# A nanobody at a helical face of a barstar domain

Target, a barstar (barnase inhibitor) domain-containing protein from a Bryobacterales bacterium: MSLSPEQILSRLDDPGTPVVWLDPSLPQELWDELPALAAQLGYHVIDLGRSGPIFDLSSLLQAFGRLLRSSPFFDHSLPSLRDCLLAAEPDTPRGLLILFPEPDPLRQSDEAAFEEFIEVLETVDEIRRREGRPGLKAIVRD

Starting nanobody (VHH): QVQLQESGGGLVQAGGSLRLSCAASGSISSISVMGWYRQAPGKQREFVAISLRSFTLYAGSVKGRFTISRDNAKNTVYLQMNSLEPEDTAVYYCNVLQDSKLYWGQGTQVTVSA

Backbone model:
């Protein structure tokens, strides 16, 4: 059963779910419109689907290097990624949203990196919200 | 670069209807998303309705009562508001997304009296 766009929005509004896992059977049309929807809702969107192929830790960090190129402190490591995401001050009211529409190459080829990346996202969301700032959300194709 | 002009606001009694319009002008290329937001006194701005290319979304509080539509040839988005309640009183803003940039209108007041 496919989720409606409103049901995706409801999951994004749930503070207990920093990472929203969406069924891969969702129509490709909906996946294609998620960046625009998130921007419209007031998120600063980081779209990993437009960053090139991600299949291991190195390619994941290189994708963020391209997306964070205005950050002089990113050293292409997970601790540095966490710090950059914690330090980010988007002028968008709902904070950061990361789209990861094609996680399977990474999950299958480097499961440890995938799990550590998810933990970084959850940690960033928790810390930002504890500081009274807009947190971090991610939408990942399950 | 993009200017938005809202119209159609006003005062209406509970149970009544209004139709808001928002026309985009200026440097228009291809508007991907159009939407309506509102802000009541003392509250944060909240989404009301969003028109994507293939989907529409509504806030739960307005679903079934409000209808968003768009005329892409005129670069205009509409909000038909039926069965209005006093809780719908707010300044209504339209916005559009073009080239990854969000443009806002200046807003139109809607007031629903008991």
């Amino acid at each position: 059963m496919s989720l409606s766009p409103e049901q995706i929005l409801s999951r994004l509004d749930d503070p207990g779910t920093p990472v929203v896992w969406l069924d891969p059977s969702l129509p490709q049309e909906l996946w294609d419109e998620l960046p625009a929807l998130a921007a419209q809702l007031g998120y600063h969107v980081i779209d990993l689907g437009r960053s090139g192929p991600i299949f291991d830790l190195s390619s994941l960090l290189q994708a963020f290097g391209r997306l964070l190129r205005s950050s002089p402190f990113f050293d292409h490591s997970l601790p540095s990624l966490r710090d950059c995401l914690l330090a980010a001050e988007p002028d968008t009211p709902r904070g950061l949203l990361i789209l990861f529409p094609e996680p399977d190459p990474l999950r299958q080829s480097d499961e440890a990196a995938f799990e550590e990346f998810i933990e970084v996202l959850e940690t960033v969301d928790e810390i930002r919200r504890r500081e009274g700032r807009p947190g971090l959300k991610a939408i990942v194709r399950d | 670069q993009v200017q938005l002009q809202e119209s159609g606001g006003g005062l209406v009694q509970a149970g009544g209807s209004l139709r808001l319009s928002c026309a985009a002008s200026g440097s228009i290329s291809s508007i991907s998303v159009m939407g309506w937001y509102r802000q009541a006194p003392g509250k944060q701005r909240e989404f009301v309705a969003i028109s994507l290319r293939s989907f529409t979304l509504y806030a739960g509080s307005v679903k079934g009562r409000f209808t968003i539509s768009r005329d892409n040839a005129k670069n205009t988005v509409y909000l038909q508001m039926n069965s209005l309640e006093p809780e719908d009183t707010a300044v209504y803003y339209c916005n559009v997304l073009q080239d990854s940039k969000l443009y806002w209108g200046q807003g139109t007041q809607v007031t629903v009296s008991a």

The site lay on target helices carrying P5, E6 and L9, and E29, L30, E33, A36, L37, A39, Q40 and L41. Numbering ran sequentially along each chain, without an antibody scheme, and every substitution was in the binder. All structures and binding effects were computed, and would take experiments to confirm.

## CDR2 and the P5 side of the site

The first candidate, F55N, replaced a CDR2 phenylalanine that rested against target P5, E29 and L30. Predicted binding was reduced relative to the starting design. No reliable pose emerged, but a small amide was probably a poor stand-in for a broad nonpolar ring.

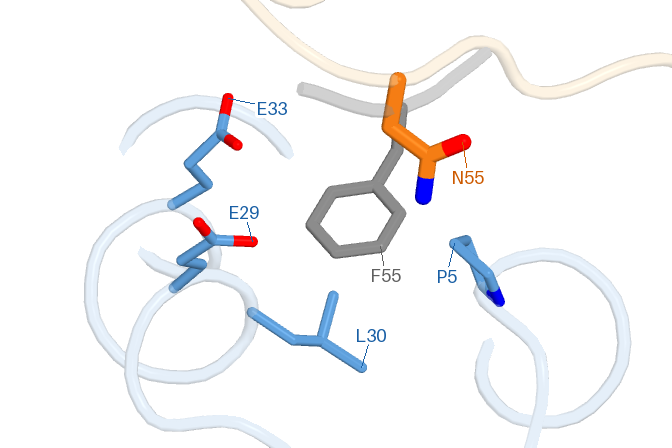
F55N overlaid on the earlier pose, with the old side chain gray, the new one orange, and target P5, E29, L30 and E33 blue. In every panel, a dashed line is a polar contact in that particular model; some don't hold up in repeat predictions, and the text doesn't count them.

L57V shortened a CDR2 leucine that touched target P5, L9 and L37. The predicted effect was positive, and this candidate became the running best. V57 kept P5 and met E6, giving up L9 and L37, while binder L97 lost target A39. The compact valine may have fitted more easily against the start of that helix.

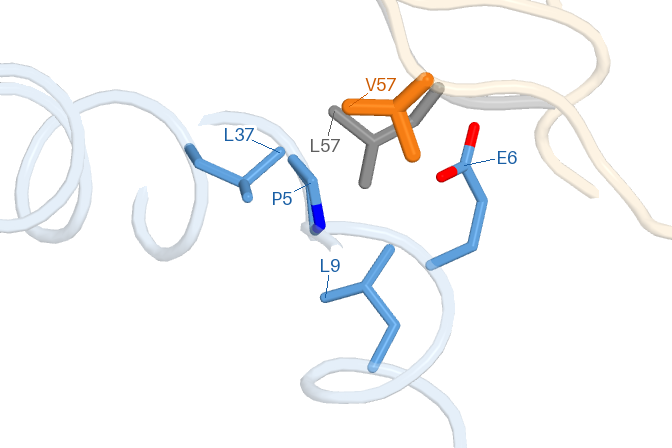
L57V with target P5, E6, L9 and L37.

## The CDRs along the E29 to L41 stretch

M34Y, in CDR1, changed a methionine that only grazed target Q40. Predicted binding improved, and Y34 joined V57 in the running best. The tyrosine was equally peripheral to Q40, although binder L97 regained target A39. Its own contacts did not explain the gain, which may have been indirect.

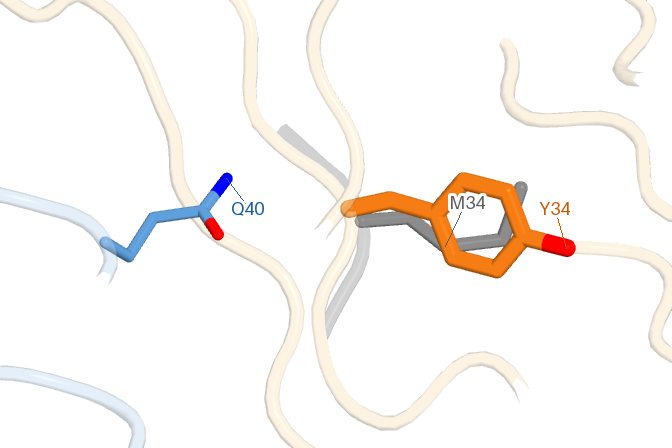
M34Y beside target Q40.

L52I moved the branch point of a CDR2 side chain lying against target E33 and L37. This was a far poorer predicted binder than the running best. The complex could not be modelled with confidence. Since the two isomers share size and hydrophobicity, leucine's particular shape probably mattered.

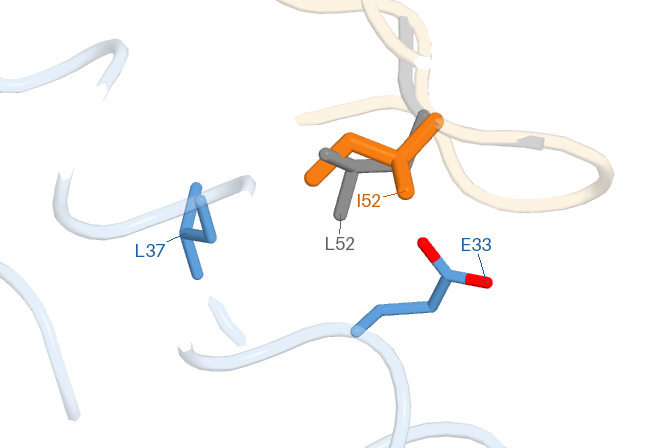
L52I with target E33 and L37.

In CDR3, L102E put a carboxylate in place of a leucine that contacted target Q40. The substitution was expected to reduce affinity sharply and was dropped. With no dependable pose, the cause was uncertain; a negative charge may have been costly to shield from water beside an already acidic target.

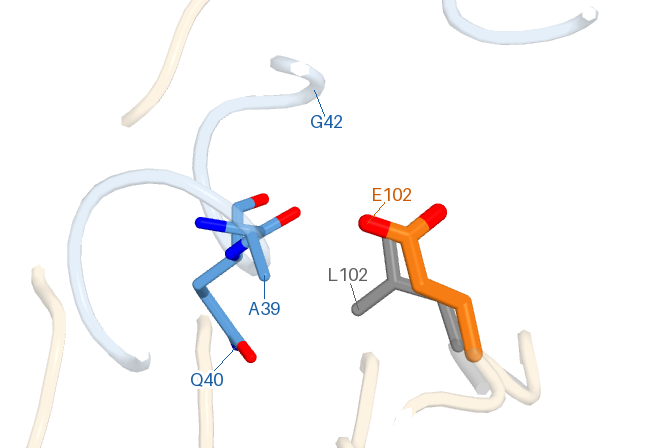
L102E overlaid on the earlier pose, with target A39, Q40 and G42.

V33Y enlarged a CDR1 valine that sat against target A36 and Q40. Predicted binding fell far below that of the running best. The candidate had no trustworthy placement, plausibly because the ring needed more room than the helix left.

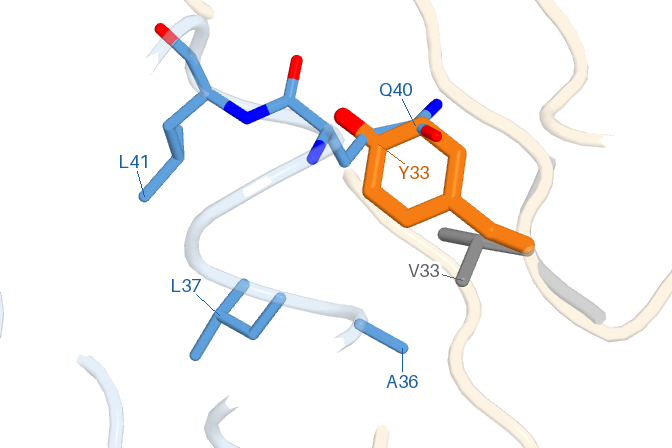
V33Y overlaid on the earlier pose, with target A36, L37, Q40 and L41.

F55V offered a smaller hydrophobic residue for the CDR2 ring, which at this stage touched target E29 and L30. The predicted effect was strongly negative, and the binding geometry was left uncertain. Together with F55N, this suggested a need for phenylalanine's reach or flat face, beyond hydrophobicity alone.

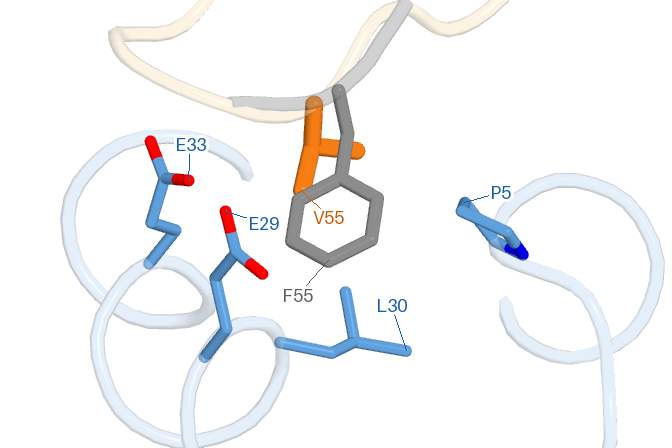
F55V with target P5, E29, L30 and E33.

V33S placed a small hydroxyl-bearing side chain where the CDR1 valine met target A36 and Q40. Predicted binding improved greatly, and S33 was carried forward with Y34 and V57. The serine both touched and hydrogen-bonded to Q40. Binder Y37 gained a hydrogen bond to Q40 and binder L52 reached A36, while binder I50 and L102 lost their packing against L37 and Q40, respectively. A smaller residue probably let the glutamine settle among polar partners.

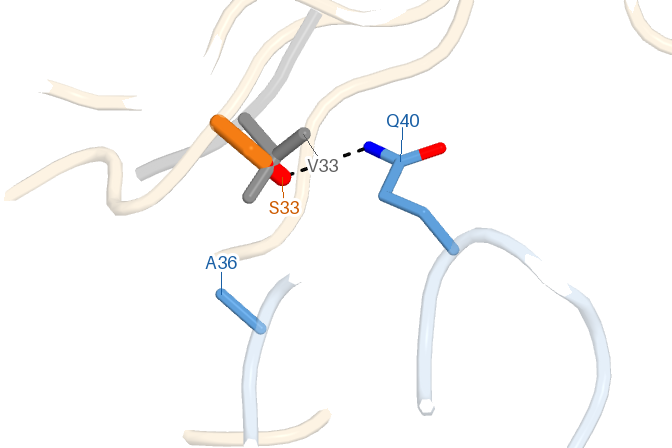
V33S with target A36 and Q40.

## Around target E33 and Q40

R53W exchanged a CDR2 arginine whose contact with target E33 was a backbone hydrogen bond. The candidate was a much poorer predicted binder, with no convincing pose. Tryptophan could in principle have kept that bond, so its bulk, or the loss of positive charge near acidic target residues, was the likelier cause.

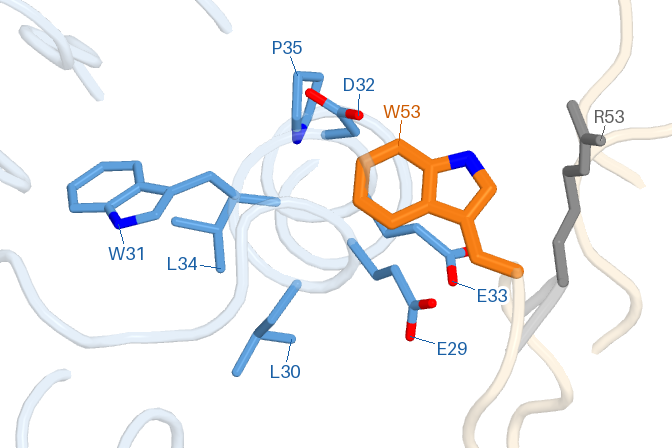
R53W overlaid on the earlier pose, with target E29 through P35.

S33A removed the hydroxyl from the CDR1 serine that touched and hydrogen-bonded to target Q40. Predicted binding was essentially unchanged, and the running best kept serine. A33 still lay against Q40 and made a backbone hydrogen bond with it, implying that small size counted for more than the hydroxyl.

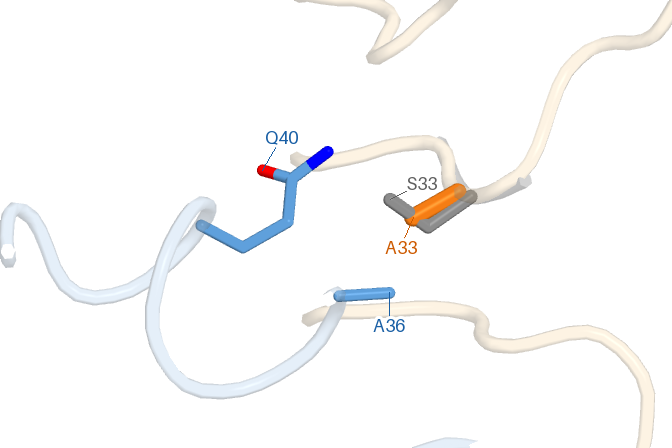
S33A with target A36 and Q40.

R53K swapped one basic residue for another at the CDR2 position with the backbone bond to target E33. There was no appreciable predicted effect, so arginine stayed. Lysine preserved the bond, and a flexible, positively charged side chain seemed sufficient.

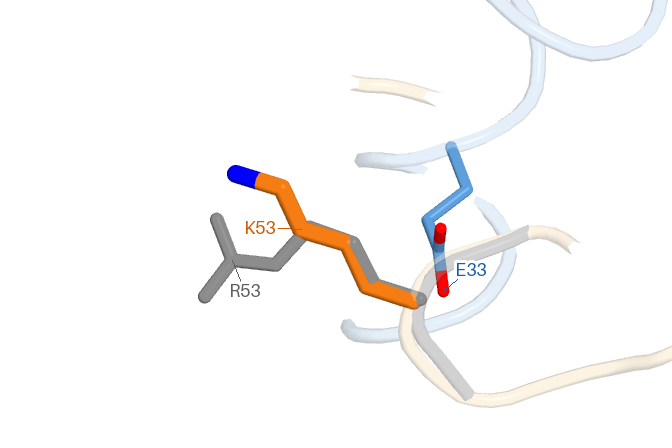
R53K beside target E33.

G35F added an aromatic ring to a CDR1 glycine that scarcely reached target Q40. Predicted binding was greatly reduced. No bound arrangement could be assigned reliably; the ring may have filled space needed by Q40 or by neighboring binder residues.

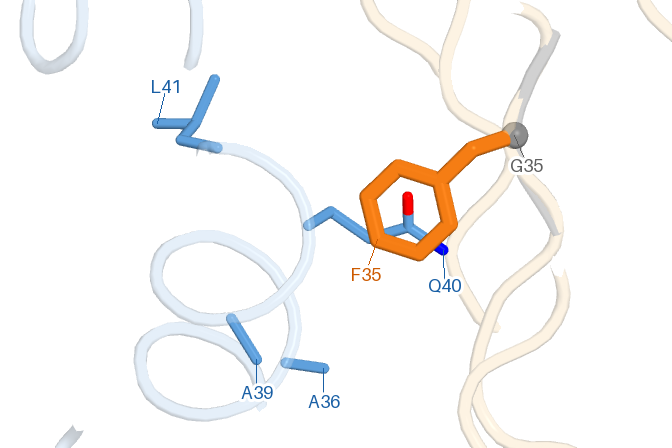
G35F overlaid on the earlier pose, with target A36, A39, Q40 and L41.

L97P introduced proline where a CDR3 leucine covered target A36 and A39. It was expected to reduce affinity and was not kept. P97 touched A39 and Q40, and binder S54 gained a hydrogen bond to target E33. Uncovering A36, or constraining the backbone, probably outweighed those additions.

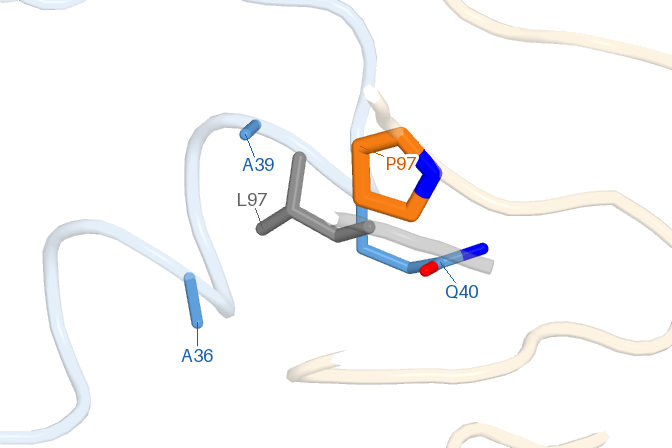
L97P with target A36, A39 and Q40.

S33G removed the side chain of the CDR1 serine, which was nestled against target Q40 and hydrogen-bonded to it. The result was a poorer predicted binder than the running best. G33 made only a backbone hydrogen bond with Q40, and binder Y37 lost its added bond to that residue. In CDR2, F55 traded target E29 for E33 and L37, S54 gained a bond to E33, and V57 left P5. At least a methyl group seemed necessary to support Q40.

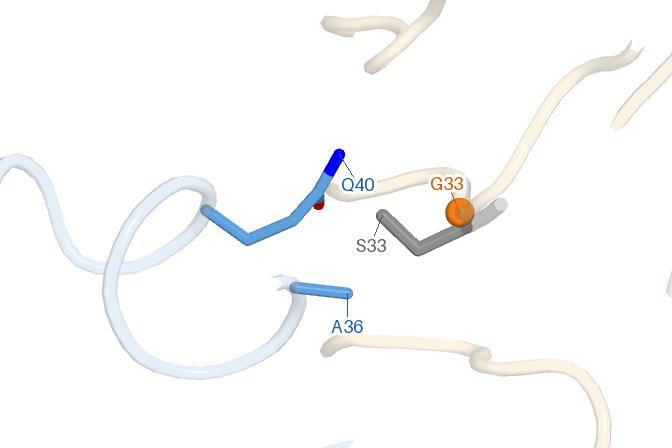
S33G with target A36 and Q40.

I50P replaced a CDR2 isoleucine that leaned on target Q40. The predicted effect was large and negative. P50 still touched Q40, but binder S33 lost its packing there, and binder F55 left target E29. Binder Y37 exchanged a Q40 hydrogen bond for packing and bonded to the target's G42 backbone, while binder F47 met target R94. Proline, lacking an amide hydrogen, may have distorted the strand and shifted the interface.

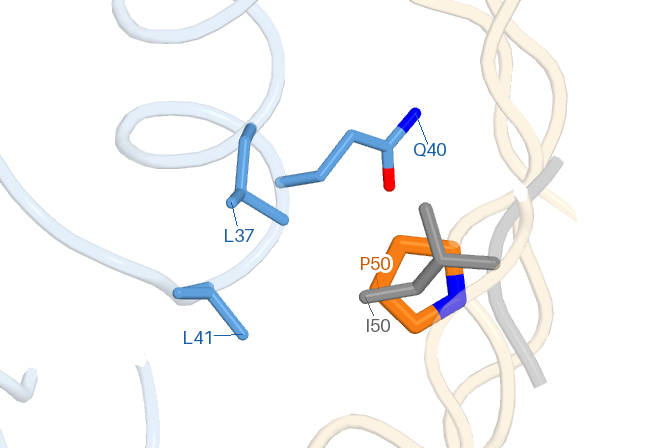
I50P with target L37, Q40 and L41.

G35H put a polar ring on the CDR1 glycine at the fringe of target Q40. Predicted binding dropped steeply, and the model gave no credible pose. Since phenylalanine had fared similarly, lack of room was a better explanation than polarity.

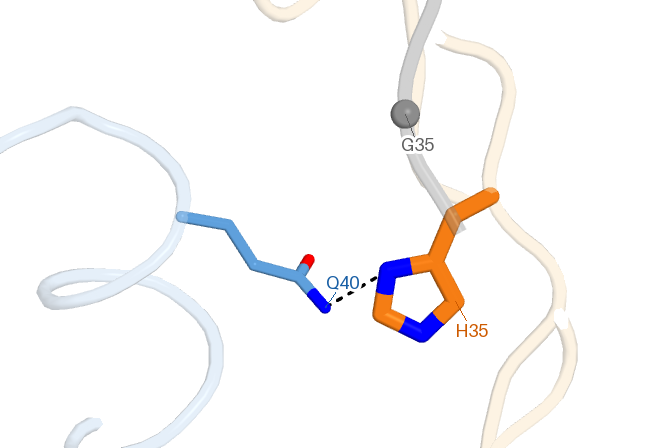
G35H beside target Q40.

L102W enlarged the CDR3 leucine, by then only brushing target A39 and Q40. Predicted binding was reduced, and leucine stayed. W102 pressed against both residues, but binder L97 lost A39. The indole may have displaced a better-fitting neighbor.

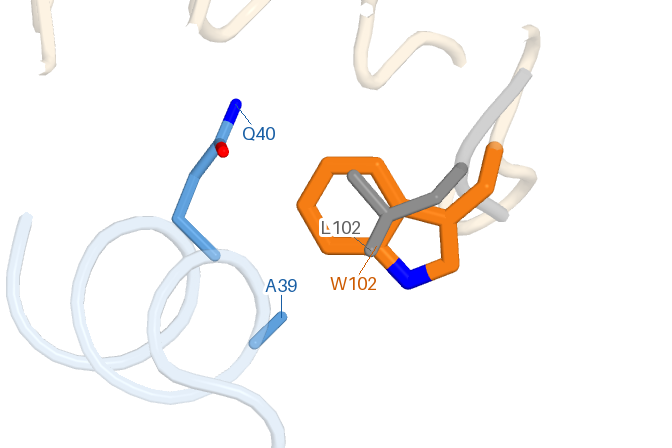
L102W with target A39 and Q40.

## The whole interface

The best design overall combined V33S, M34Y and L57V. It was a far better predicted binder than the start, with a confidently modelled interface.

Final nanobody: QVQLQESGGGLVQAGGSLRLSCAASGSISSISSYGWYRQAPGKQREFVAISLRSFTVYAGSVKGRFTISRDNAKNTVYLQMNSLEPEDTAVYYCNVLQDSKLYWGQGTQVTVSA

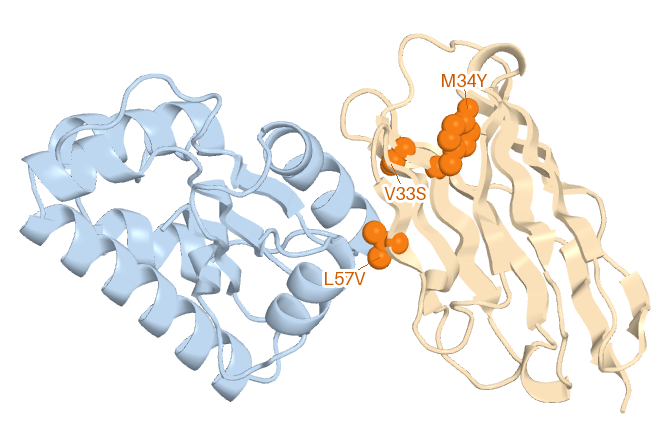
The final complex, with the target pale blue, the binder pale orange and the side chains that differ from the start as orange spheres.

The predictions favored a binder that made room for target Q40, with hydrogen bonds from S33, Y37 and N95 and packing from I50. Position 33 did best with serine or alanine, and position 35 with glycine. Tyrosine was preferred to methionine at 34, for no evident reason.

Along the rest of the site, the models favored leucine at 52 against target E33, A36 and L37, phenylalanine at 55 across P5, E29 and L30, valine at 57 beside P5 and E6, and leucine at 97 over A36 and A39. Binder positions 53 and 54 held E33 through backbone hydrogen bonds, with arginine or lysine serving at 53. Framework F47 covered target L9 and framework K63 formed a salt bridge with target E6, though neither was varied.

The predictions argued against aromatic rings at 33, 35, 53 and 102, glycine at 33, proline at 50 or 97, isoleucine at 52, smaller residues at 55 and glutamate at 102.